Designing a small helical binder for a DUF3168 protein

A tyrosine stands out on one helix of our target, a DUF3168 domain-containing protein from Bacillales. Lysines lie to one side of its ring, and to the other a leucine and nearby strand residues form a hydrophobic patch. Every structure and outcome here reflects a computed view of the interface, not a laboratory measurement.

The target: MIQTAMAELQKGIYERLSTDTALAKKVTGVFDYIGEDQLHPYVTVNEPISLPYNTKQSFGEELSIVINSWSTYAGKKESYDILNHCLSALSKKIEMTGFVIKKVDVDTIQVIDDADSRIKHGILRMKYVIQNN

The starting binder: SSEEDLKLYKNVDMLLEIIDILIKYEEEREKLAGGDEEKIEELDKELEKQLQEKIQEFKEENQ

The binder has 63 residues, so every higher number below belongs to the target. Each round alters the template, meaning the best design so far, and is judged against it.

What happens with L16I and E30A, both in the binder's first helix? The pair is predicted to diminish binding and is dropped. L16 lay against target L87 and S88, and E30 hydrogen-bonded to Y73. Alanine cannot make that bond, but the variant cannot be placed reliably, so the cause stays uncertain.

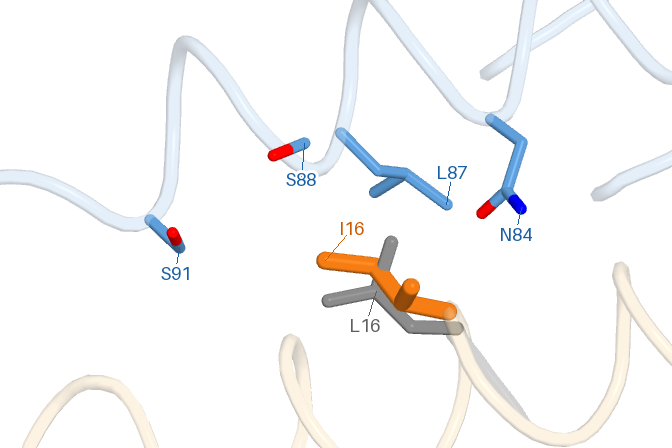
L16I near target N84, L87, S88 and S91, with the old side chain gray, the new one orange and target residues blue. These views use one predicted model apiece and draw its polar contacts as dashes; only those that persist from model to model count as bonds in the text.

What about L15V, one carbon smaller? It is predicted to boost binding greatly and enters the template. Leucine touched target V106 and I109, whereas valine bridges V106 on the strand and L87 on the helix. A compact side chain, branched at its beta carbon, seems to fit this hydrophobic spot better.

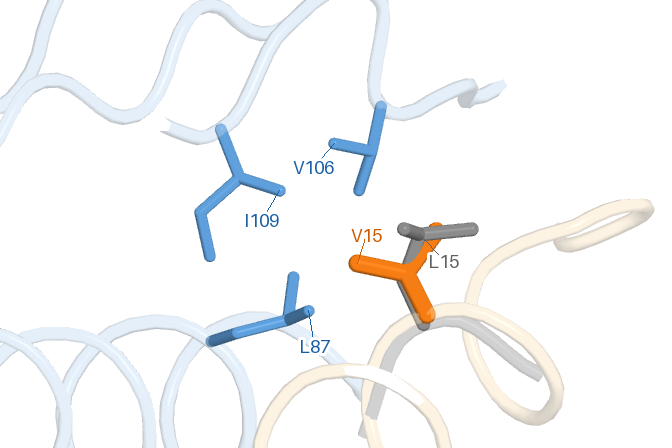
L15V beside target L87, V106 and I109.

How do N11E and, in the second helix, I40L fare? Together they are predicted to be helpful, and both stay. E11 keeps asparagine's hydrogen bond to the target's V106 backbone but brings like charge near D105. Position 40 has no steady contact either way, and binder Y9 loses its bond to the K93 backbone. These contacts do not explain the gain.

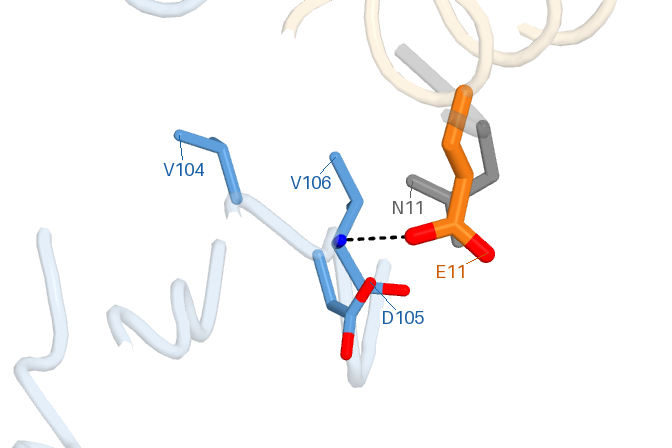
N11E beside target V104, D105 and V106.

And R29A with D44E? This pair is computed to be favorable and is carried forward. Position 29 has no lasting hold on the target before or after. Neither had D44, but the longer glutamate reaches target G75 and K76, hydrogen-bonding to the latter's backbone. Binder D20 and E48 also gain bonds to N84 and Y80, respectively. Reach is a plausible reason, though neither substitution is tested alone.

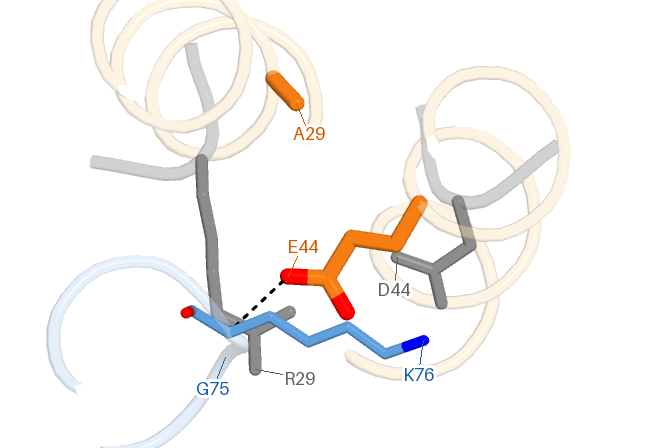
D44E and R29A with target G75 and K76, the old binder overlaid on the new pose.

What does V12Y do in the first helix? It is predicted to be severely damaging, so valine stays. V12 nestled against target L87 and S91. Tyrosine meets S91 and V104 instead, the binder shifts, and its L8 leaves I101, K103 and V104. The ring is probably too large for the space.

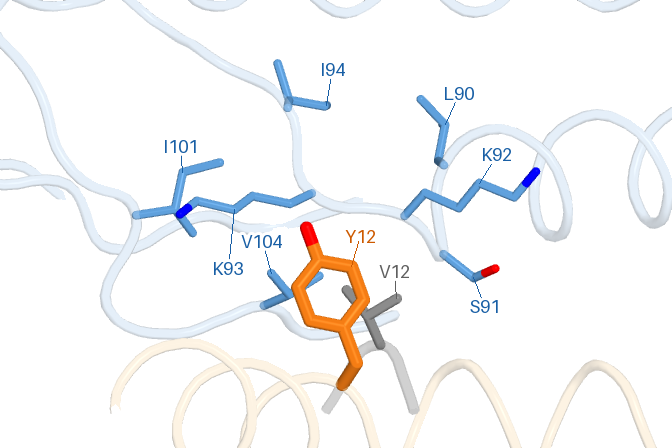
V12Y near target L90, S91 and V104, the old binder overlaid on the new pose.

How about the more polar L22H? It is predicted to be tolerated, with no gain, and the template stands. Histidine rests on target Y80 as leucine did, suggesting that either can cover this part of the ring.

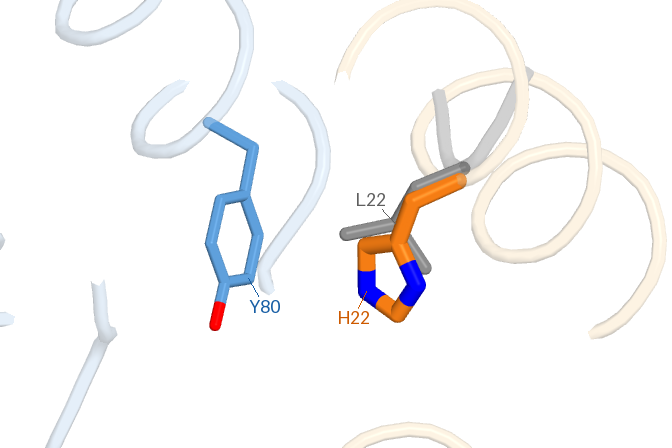
L22H beside target Y80.

What follows from L16M with E26N? The pair is predicted to be harmless but is not adopted. Methionine keeps leucine's contacts with target N84, L87 and S88, adding a backbone hydrogen bond to N84. Asparagine lies against K77 and Y80 as glutamate did, so the charge at position 26 appears dispensable.

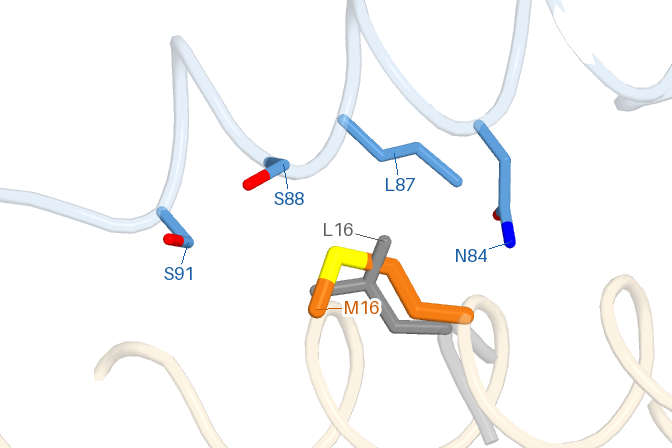
L16M among target N84, L87, S88 and S91.

Where do L8R and D20G take us? Predicted binding hardly moves, and neither is kept. Leucine lay along target I101, K103 and V104. Arginine touches K102 and bonds to the backbone at I101 and V104, perhaps offsetting repulsion from K93 and K102. Glycine gives up D20's hydrogen bond to N84.

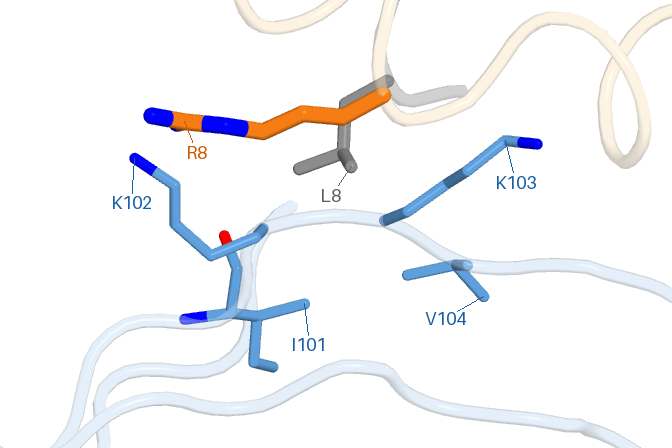
L8R along target I101, K102, K103 and V104.

What of Y9E with V15W? The combination is computed to be strongly unfavorable and is discarded. Y9 spread over target S91, K92, K93 and V104, while glutamate finds no steady partner. Tryptophan keeps L87 and V106 and adds I109, but binder L8 slips off I101 and K103. Lost aromatic packing, crowding at position 15, or both could be responsible.

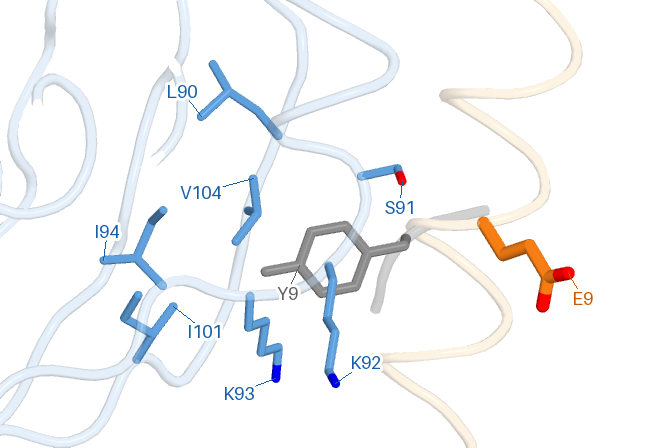
Y9E near target S91, K92, K93 and V104.

How does I19T, midway along the first helix, compare? It is computed to be neutral, and isoleucine remains. Packing against target Y80, N84 and I109 gives way to a hydrogen bond with N84, apparently an even trade.

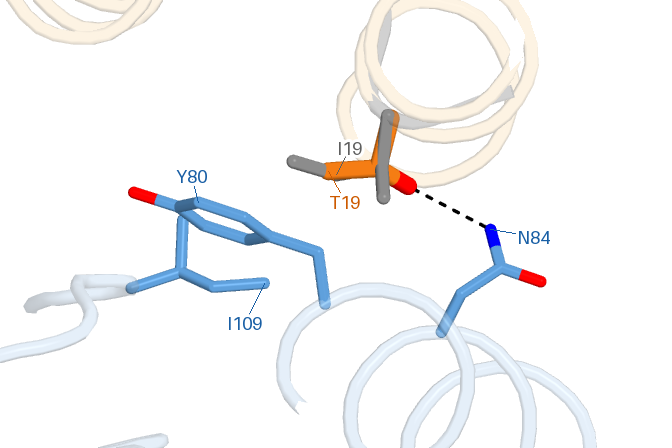
I19T with target Y80, N84 and I109.

What if E11T comes with V15L? This is predicted to be harmful, and the template is unchanged. Threonine removes the like charge beside target D105 but only grazes the strand. Leucine keeps V106 and loses L87. That agrees with the earlier preference for valine, although threonine may share the blame.

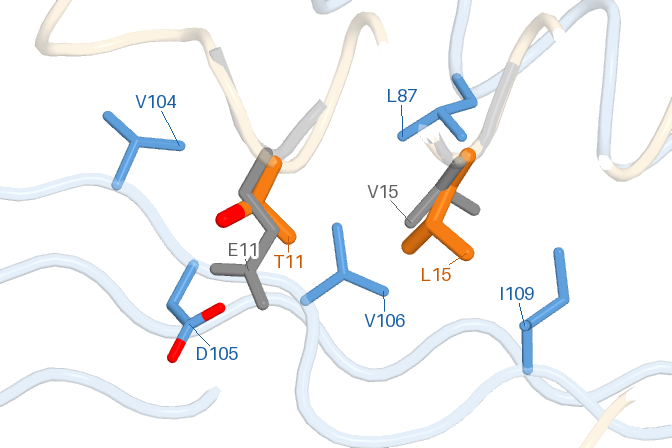
V15L and E11T near target L87, D105 and V106.

And V15I with E30I? The two are predicted to be tolerated, without displacing the template. I15, beta-branched like valine, holds both target L87 and V106. I30 trades glutamate's hydrogen bond to Y73 and salt bridge to K77 for packing against those same residues, which may compensate.

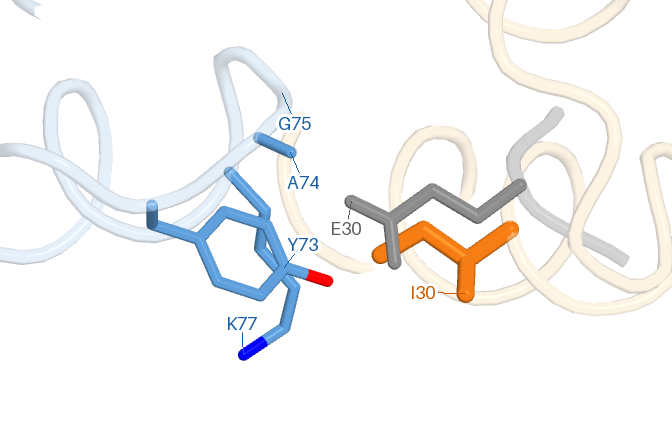
E30I beside target Y73, A74, G75 and K77.

What does L8W bring to the start of the first helix? It is predicted to diminish binding, so leucine stays. The indole leaves target I101 and K103 for a broader surface that includes L87, S91, V106 and M126. Meanwhile binder Y9 loses S91, K92 and K93. One residue's gain seems to come at its neighbor's expense.

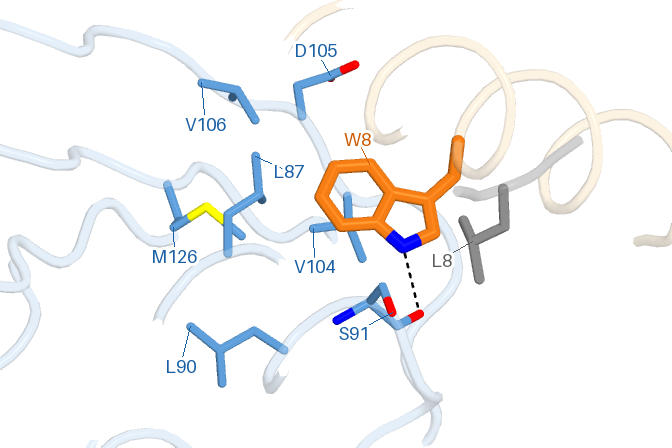
L8W among target L87, S91, V104, V106 and M126.

What does D20G do by itself? It is predicted to be harmless, though no better, and is left out. The hydrogen bond to target N84 disappears, as does binder L16's contact there. As in the round with L8R, that bond appears to matter little.

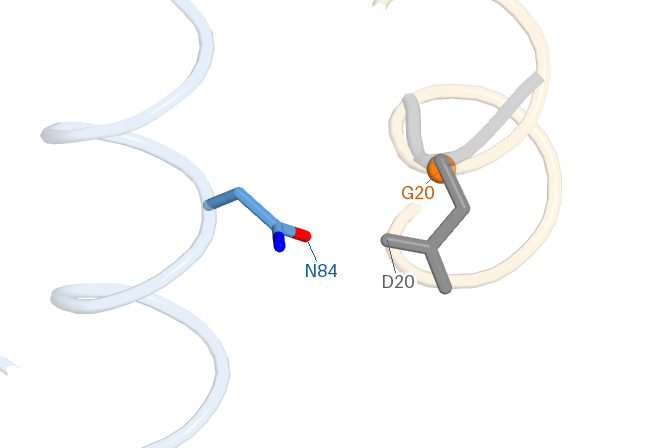
D20G beside target N84.

How does the second helix take E44F? The substitution is predicted to be very harmful and is rejected. Phenylalanine touches target K76 and Y80 but gives up G75 and the bond to the K76 backbone. Binder E26 and L51 also lose Y80, and E30 no longer rests against Y73. The ring probably both removes a polar anchor and disturbs nearby packing.

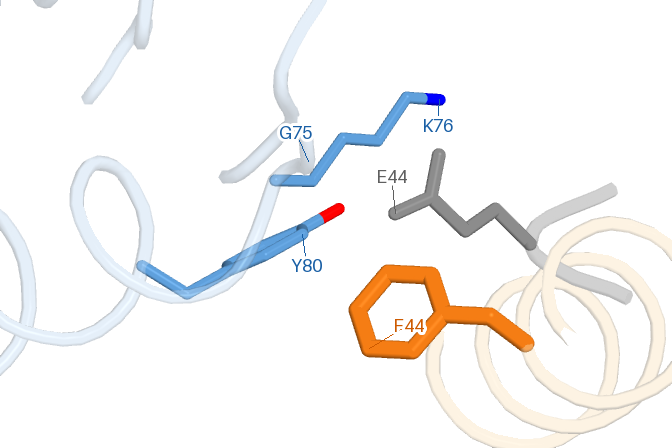
E44F with target G75, K76 and Y80.

What comes of E30K with E44A? They are predicted to diminish binding sharply, and both glutamates stay. No dependable pose emerges, so we can only reason from the old contacts. Lysine would put positive charge near target K77, where E30 made a salt bridge, and alanine cannot supply E44's bond to the K76 backbone.

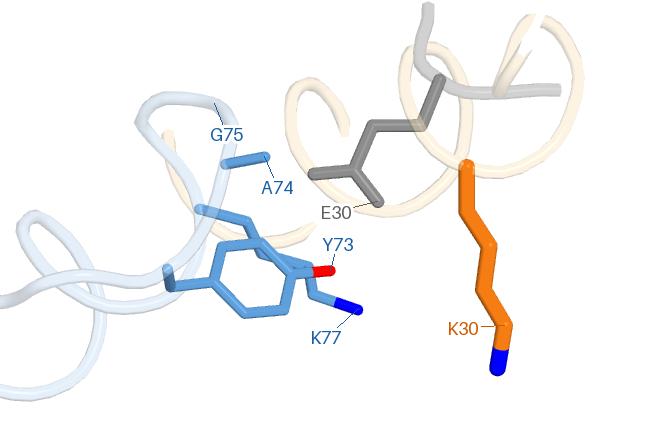
E30K near target Y73 and K77, the variant overlaid on the earlier design's pose.

The best design carries L15V, N11E, I40L, R29A and D44E. It is predicted to bind far better than the start, with a confidently modelled interface.

Its sequence: SSEEDLKLYKEVDMVLEIIDILIKYEEEAEKLAGGDEEKLEELEKELEKQLQEKIQEFKEENQ

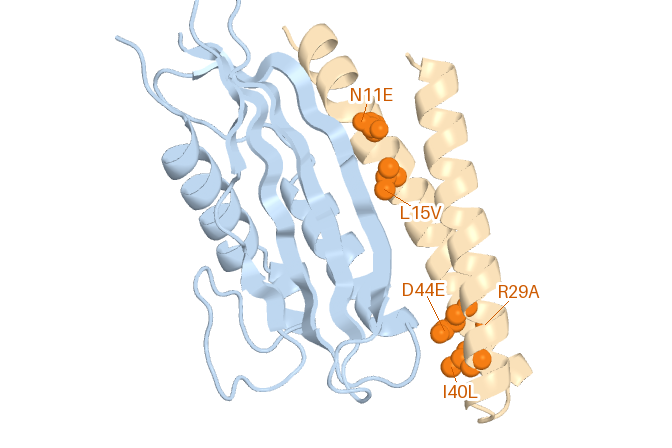
The final complex, target pale blue and binder pale orange, with side chains that differ from the start as orange spheres.

So what does this target want? The predictions favor a first helix that lays L8, Y9, V12, V15 and L16 along the target's helix and strand, around L87, S91, V104 and V106. Fit seems to count for more than bulk: valine at 12, valine or perhaps isoleucine at 15, and room for Y9. Toward target Y73, K76, K77 and Y80, they favor glutamate at binder position 44, within reach of the backbone, and glutamate or possibly isoleucine at 30.

Binder positions 19, 20, 22 and 26 accept the alternatives tried. The predictions argue against large aromatics at 8, 12 and 44 and leucine at 15. From paired substitutions only, they also caution against tryptophan at 15, glutamate at 9, isoleucine at 16, alanine at 44, and alanine or lysine at 30.